# A minibinder against a B-like cyclin

The target is a B-like cyclin from Pentapetalae, a group of flowering plants; the sequence may cover only one domain. The binding site combines a largely hydrophobic helical surface with neighboring loops and several charged side chains.

Target sequence: MGVLNFEIGTTNIAFLFLEDLWIQFKKVAKVGELISIETCMEIMDLLYEKDEMSFLFRSPHSLSASILVASYVMAVPKQKWGFPVLAWVNFVTSHKEQDILKMAIEILKHVLEPS

Starting design, a three-helix minibinder of 79 residues: PSIEDNKERVQDGYEFLENMLKKVEKEPNPSARAARLLKEADELDKKAEKEEDEEDREIAEEGAEFYKFPAKVILKRAQ

Predicted structure:
């Protein structure tokens, strides 16, 4: 995607932050190799398609962190959930664990929603 | 069968995050958060001691160290 041609909006900002966080995570956590950027993007696309989820894009920094947390619990086998992704996200982004948890939970509800 | 496996993982992740939120909401102060983080680190150190698979042991040891760091930061700020 060319920088000069992208629409400046919260979706593009969220993607840039998500990619940056994903790169950083892979440097610090062995299980990061299990999280594909494609999974992260699929979640973002799902949220973008749902009008009721549009409020999340008002907070692109916390949305990106929450998508990474959601991707972690979806992609990493339960037996390998040793890495403290919430504490790490709090350290890197300064977002409160409670805020990230609430948003990640809403994200997973939509992934589980049929239709 | 991969679709059904994905739904099970998503459900497990949902339950994990819900349970963690309940813990976080009940923490009355930063010292309580630090105590939780240190407890999680101790549990991972014990898991690593029992783990025969090298990769799983390394993951547990890695997690324990990353729990200890923010706990130390919180406790230092409380001084």
């Amino acid at each position: 995607m060319g920088v000069l041609n992208f629409e400046i909006g919260t979706t593009n900002i969220a993607f840039l932050f998500l990619e940056d966080l994903w790169i950083q995570f892979k440097k610090v956590a062995k299980v990061g190799e299990l999280i594909s950027i494609e999974t992260c993007m699929e979640i973002m696309d799902l949220l973008y398609e749902k009008d009721e989820m549009s409020f999340l894009f008002r907070s692109p920094h916390s949305l990106s962190a929450s998508i990474l947390v959601a991707s972690y619990v979806m992609a990493v086998p339960k037996q390998k959930w040793g890495f403290p992704v919430l504490a790490w996200v709090n350290f890197v982004t300064s977002h409160k664990e409670q805020d990230i948890l609430k948003m990640a939970i809403e994200i997973l509800k939509h992934v589980l929603e049929p239709s | 069968p991969s679709i059904e496996d994905n739904k099970e993982r998503v459900q497990d992740g949902y339950e994990f995050l819900e349970n963690m939120l309940k813990k976080v909401e009940k923490e009355p102060n930063p010292s309580a958060r630090a105590a939780r983080l240190l407890k999680e680190a101790d549990e991972l150190d014990k898991k690593a001691e029992k783990e025969e698979d090298e990769e799983d042991r390394e993951i547990a040891e890695e997690g324990a160290e990353f729990y200890k760091f923010p706990a130390k930061v919180i406790l230092k700020r409380a001084q």

All structures and binding changes here were computed, and none was measured. Each variant was built from and compared with the parent, the best design up to that point.

## The helix 1 core and the helix 2 salt bridge

The first variant was L17K, in binder helix 1, where leucine had packed against target V69, V73, L101, A104 and I105. Predicted affinity fell steeply, and no reliable pose emerged. Burying a charge among these nonpolar side chains was probably too costly.

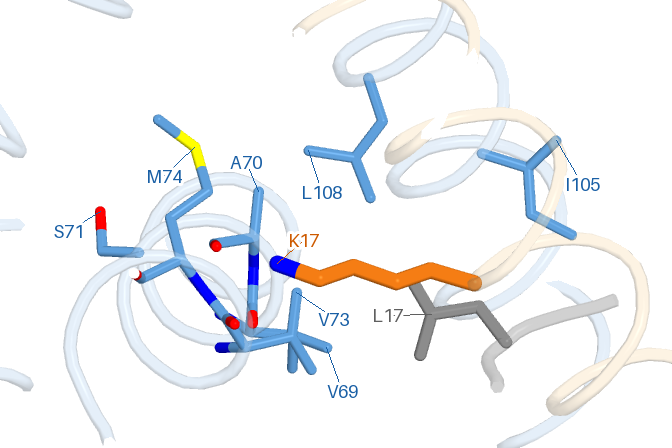
L17K near target V69, V73, I105 and L108, with the old side chain gray, the new one orange and target residues blue. Only one of the repeated predictions is pictured each time, with dashes for its possible hydrogen bonds; the text counts only contacts that most of the models share.

R36I in helix 2 was paired with E55Q in helix 3. The arginine had formed a salt bridge with target E97, while the glutamate had no consistent target contact. This variant badly underperformed in silico, and its placement on the target was uncertain. Isoleucine cannot form the bridge, a plausible cause, though the two mutations were not separated here.

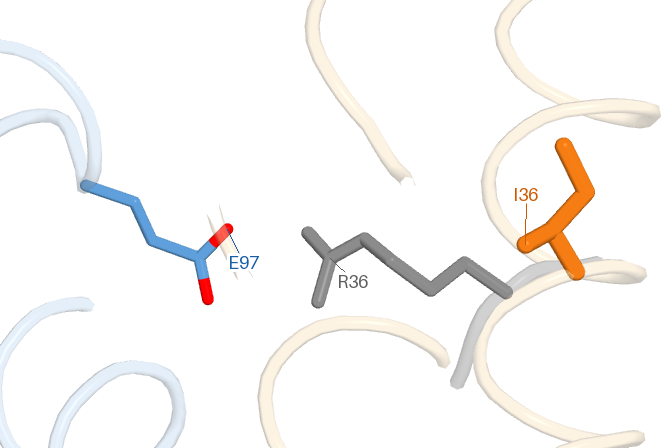
R36I and target E97.

## Helix 3 and the flanks of helix 1

Y67D replaced a helix 3 tyrosine that rested on target P84. It was predicted to be beneficial, and the variant became the parent. Aspartate still touched P84, so the contacts did not explain the gain.

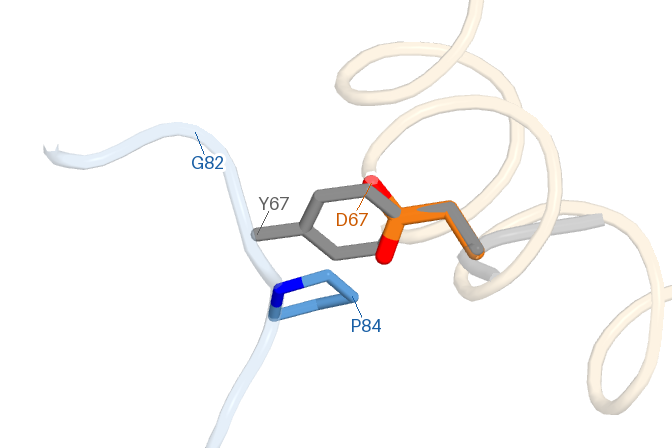
Y67D beside target G82 and P84.

V24N altered a helix 1 valine lying against target Q98 and L101. The mutation was predicted to destabilize the complex severely. Asparagine hydrogen-bonded to target E97 in a shifted pose, and binder V10 and Y14 lost some of their hydrophobic packing. The new polar contact apparently could not make up for the nonpolar ones it displaced.

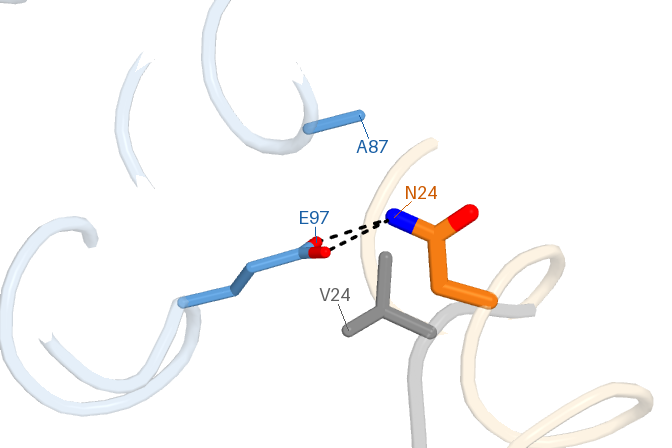
V24N with target A87 and E97.

E62Q removed the charge from a helix 3 residue that touched target A29 and F83 and hydrogen-bonded to the K30 backbone. Predicted affinity hardly moved, and the parent was retained. Glutamine kept the hydrogen bond and the F83 contact, suggesting that the charge was dispensable.

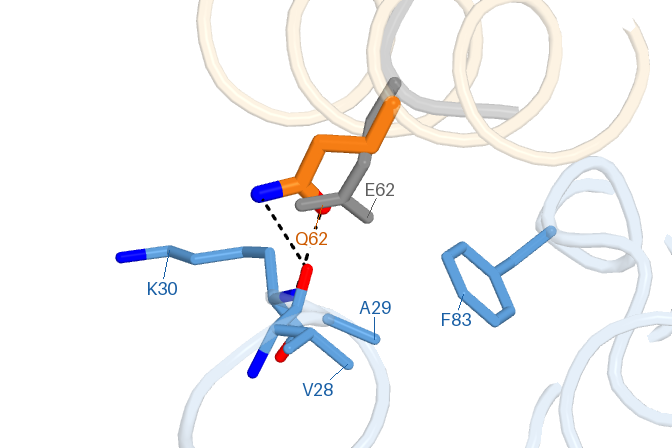
E62Q among target V28, A29, K30 and F83.

In helix 1, Y14M replaced a ring that covered target I105, L108, K109 and L112. It was predicted to be neutral and was not kept. Methionine reached all of these except I105, so a flexible hydrophobic chain seemed an adequate substitute.

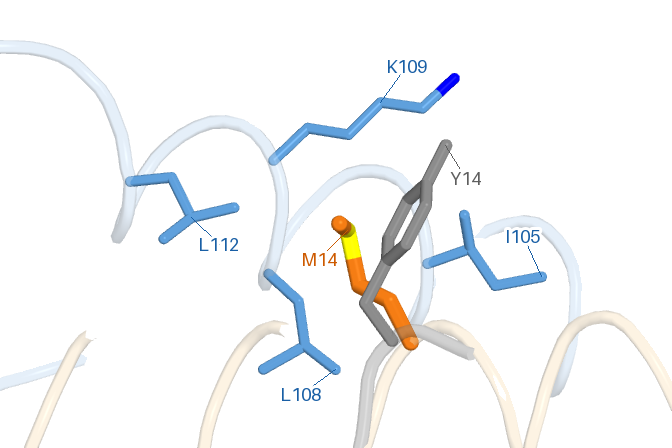
Y14M against target I105, L108, K109 and L112.

## Contacts around target A87 and I105

L37Y enlarged a helix 2 leucine that only grazed target A87. The variant outperformed its parent in silico and replaced it. Tyrosine packed against target A87 and E97 and hydrogen-bonded to E97, although binder R33 lost its salt bridge to that glutamate. The ring probably filled spare room while bringing a hydroxyl within reach of the carboxylate.

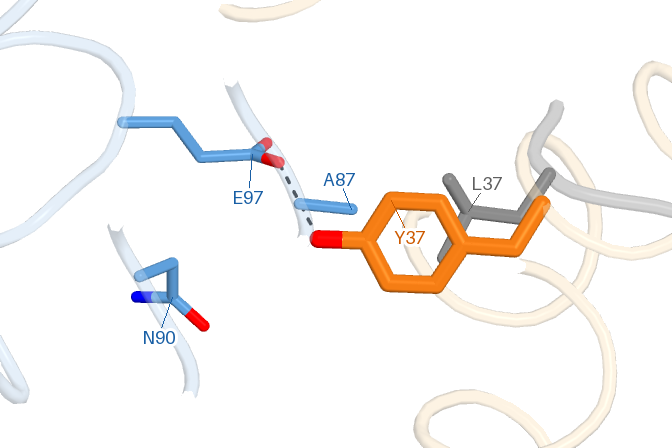
L37Y near target A87, N90 and E97.

L21M changed a helix 1 leucine surrounded by target Q98, L101, K102 and I105. Predicted affinity held steady, so leucine stayed. Methionine met the same four residues, as might be expected of a similarly sized nonpolar side chain.

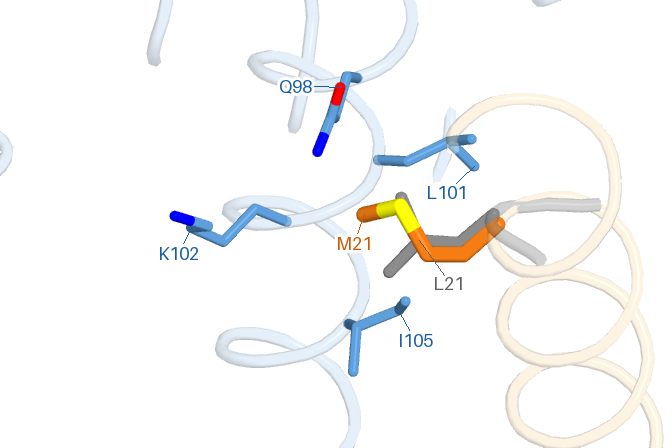
L21M among target Q98, L101, K102 and I105.

E62Q was tried again, now with F66Y, also in helix 3. In this parent, the glutamate touched target A29 and bonded to the K30 backbone, while the phenylalanine lay against target F83, P84, A87, W88 and F91. The pair was predicted to stabilize the complex, and both mutations were carried forward.

Binder Q62 hydrogen-bonded to the backbones of target V28 and K30, and binder Y66 packed against target V28, F83, P84 and W88. The earlier neutral result for E62Q pointed toward the tyrosine, but F66Y was never tested alone, and the two may have acted together.

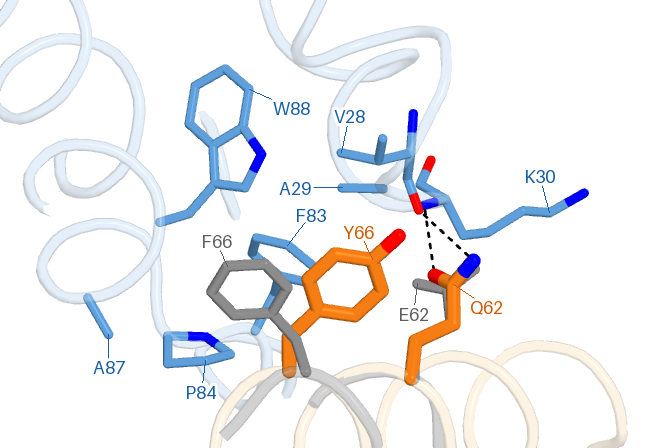
F66Y and E62Q with target V28, K30, F83, P84 and W88.

E18Q neutralized a helix 1 glutamate that leaned on target I105. The variant performed like its parent in silico and was set aside. Glutamine preserved the contact, which presumably depended on the side chain's carbon atoms rather than its charge.

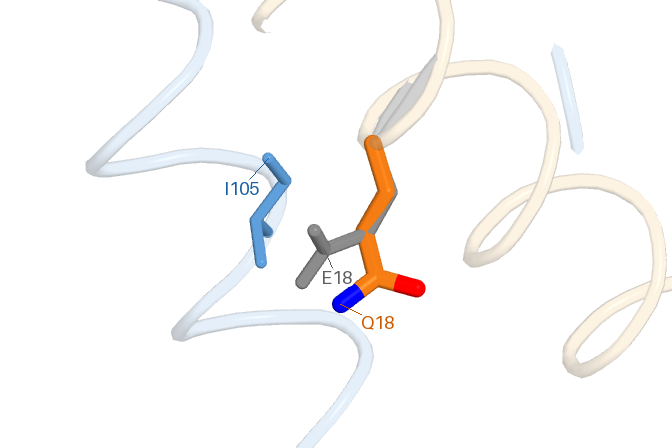
E18Q next to target I105.

## The target loops and the edges of helix 1

I59V and Y66Q were combined in helix 3. The isoleucine had packed against target K30, V31 and K80, and the tyrosine against target V28, F83, P84 and W88. Together they were predicted to be strongly deleterious. Valine made no lasting contact, while glutamine hydrogen-bonded to the target backbone at G82 and F83 but no longer reached V28, P84 or W88. The bridge from binder R36 to target E97 also disappeared. Reduced packing was a likely cause, though neither mutation could be blamed individually.

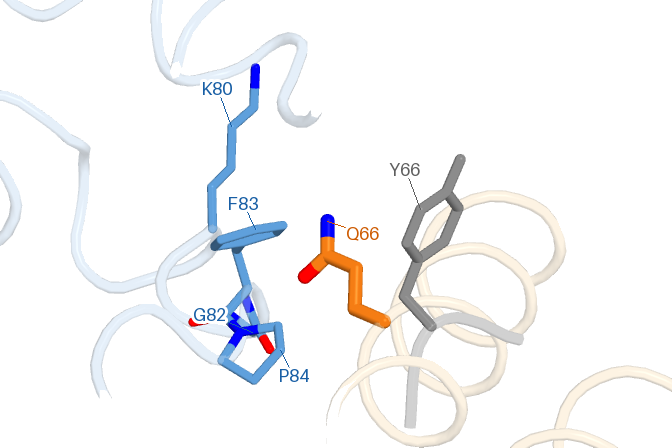
Y66Q beside target K80, G82, F83 and P84.

E25P fell at the end of helix 1, where glutamate only brushed target Q98 and K102. Predicted affinity dropped sharply. Proline made no consistent contact, and in helix 3, I59 and Y66 lost their packing on target K30 and W88, respectively. Proline lacks a backbone NH and may have distorted the helix end, disturbing the wider fit.

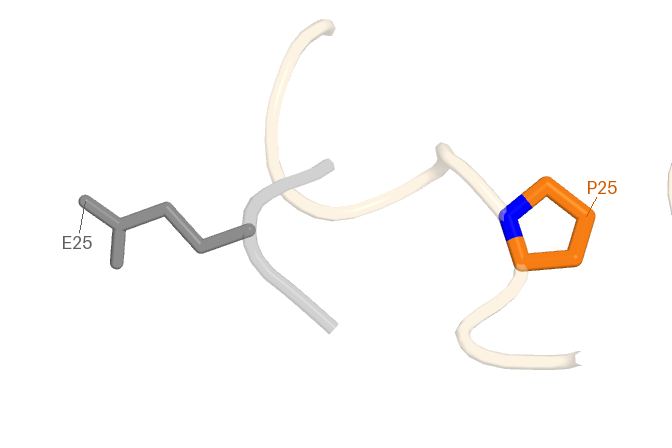
E25P, with no target residue near enough to be drawn.

Q11R lengthened a helix 1 side chain that scarcely reached target L112. It was predicted to be neutral and was not adopted. Arginine packed against L112, but binder L17 lost contact with target V69, possibly offsetting any gain.

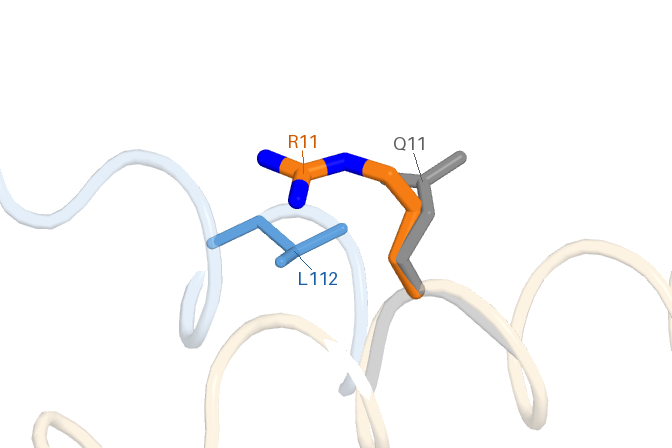
Q11R and target L112.

The adjacent mutation D12E extended an aspartate in marginal contact with target K78 and W81. Predicted affinity was essentially unchanged, and the parent remained. Glutamate's contacts were just as faint, so the extra methylene apparently added little.

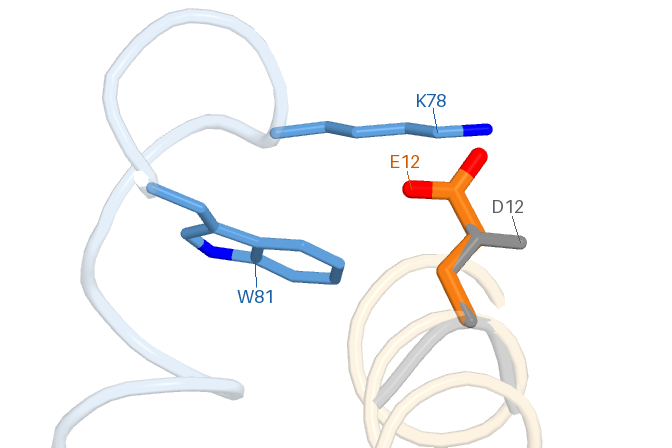
D12E near target K78 and W81.

## The target-facing side of helix 2

R36L changed only the arginine that formed a salt bridge with target E97. The variant underperformed in silico by a wide margin. Leucine found no stable partner, and binder R33 traded its hydrogen bond to target N90 for a bridge to E97. That replacement evidently did not suffice, supporting a specific role for the charge at binder position 36.

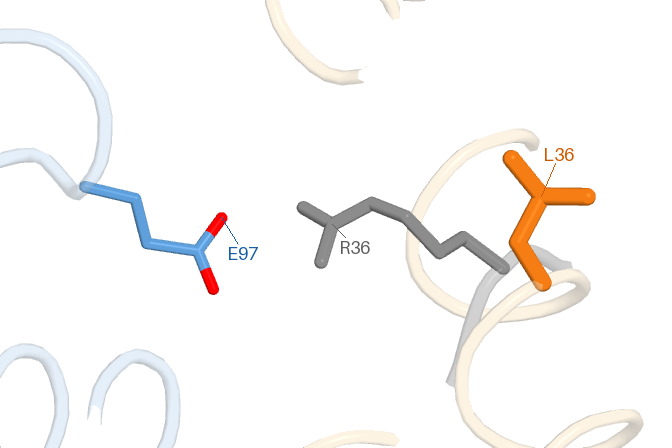
R36L and target E97.

Y37S removed the ring that packed against target A87 and E97 and hydrogen-bonded to E97. It was predicted to destabilize the complex greatly. Serine had no persistent contact, the pose moved, and binder R36 lost its salt bridge. A hydroxyl on so short a side chain probably could neither reach the glutamate nor fill the space.

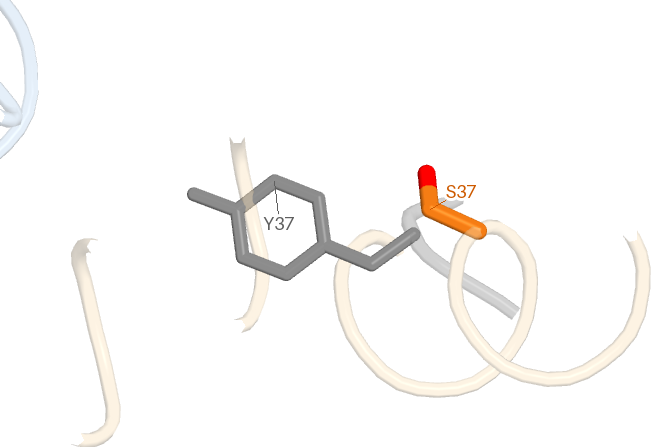
Y37S, with no target residue within drawing range.

K47M replaced a lysine that hydrogen-bonded to the backbone of target Q79. The mutation was predicted to have little effect, and lysine was kept. Methionine did not engage the target consistently, implying that the hydrogen bond had contributed little.

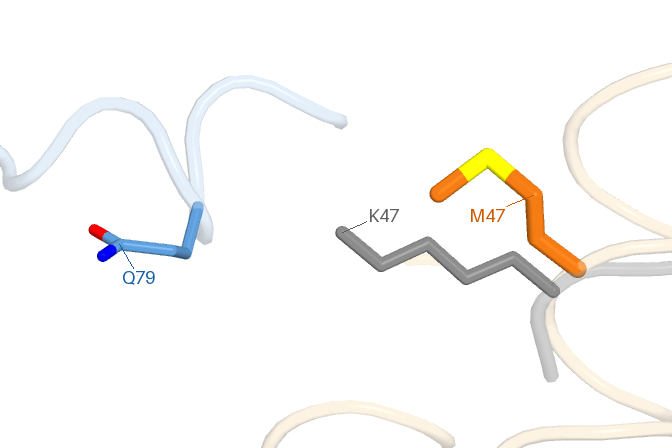
K47M near target Q79.

R36M was combined with K47R, altering both the salt bridge to target E97 and the hydrogen bond to target Q79. Predicted affinity fell substantially. Methionine made no regular contact, and the new arginine only skimmed target Q79, W81 and G82. Given the results for R36L and K47M, loss of the salt bridge was the likelier cause.

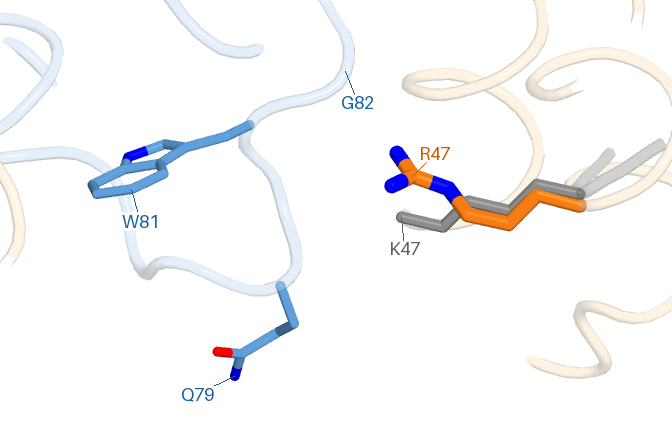
K47R beside target Q79, W81 and G82.

## The resulting complex

The best design carried L37Y, E62Q, F66Y and Y67D. It far outperformed the starting design in silico, and its interface was predicted with confidence.

Final sequence: PSIEDNKERVQDGYEFLENMLKKVEKEPNPSARAARYLKEADELDKKAEKEEDEEDREIAEQGAEYDKFPAKVILKRAQ

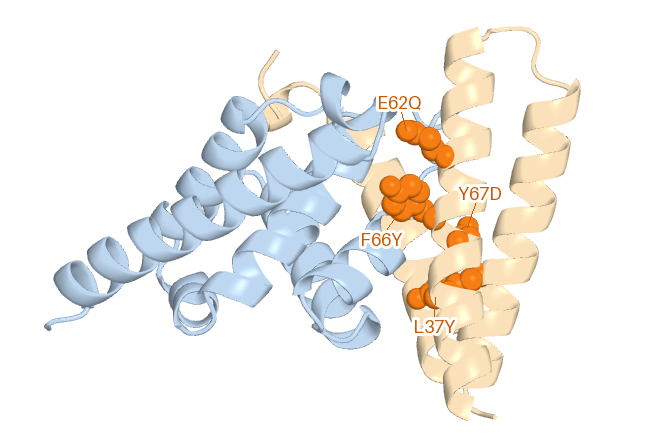
The final complex, with the target pale blue, the binder pale orange and side chains that differ from the start as orange spheres.

## What the target wants from a binder

The predictions favored a hydrophobic helix 1 face against the target surface around V73, L101, I105 and L108. Binder L17 and V24 appeared especially important, while positions 14 and 21 accepted methionine. On helix 2, they favored R36 and Y37, which together met target E97 with a positive charge and a far-reaching hydroxyl. On helix 3, they favored Q62 for bonding to the target backbone, paired with Y66 against target F83, P84 and W88, and aspartate over tyrosine at binder position 67.

Binder positions 11, 12, 18 and 47 tolerated the substitutions tried. The computed results argued against lysine at 17, asparagine at 24, proline at 25, nonpolar residues at 36, a small residue at 37, and shrinking 59 and 66 together.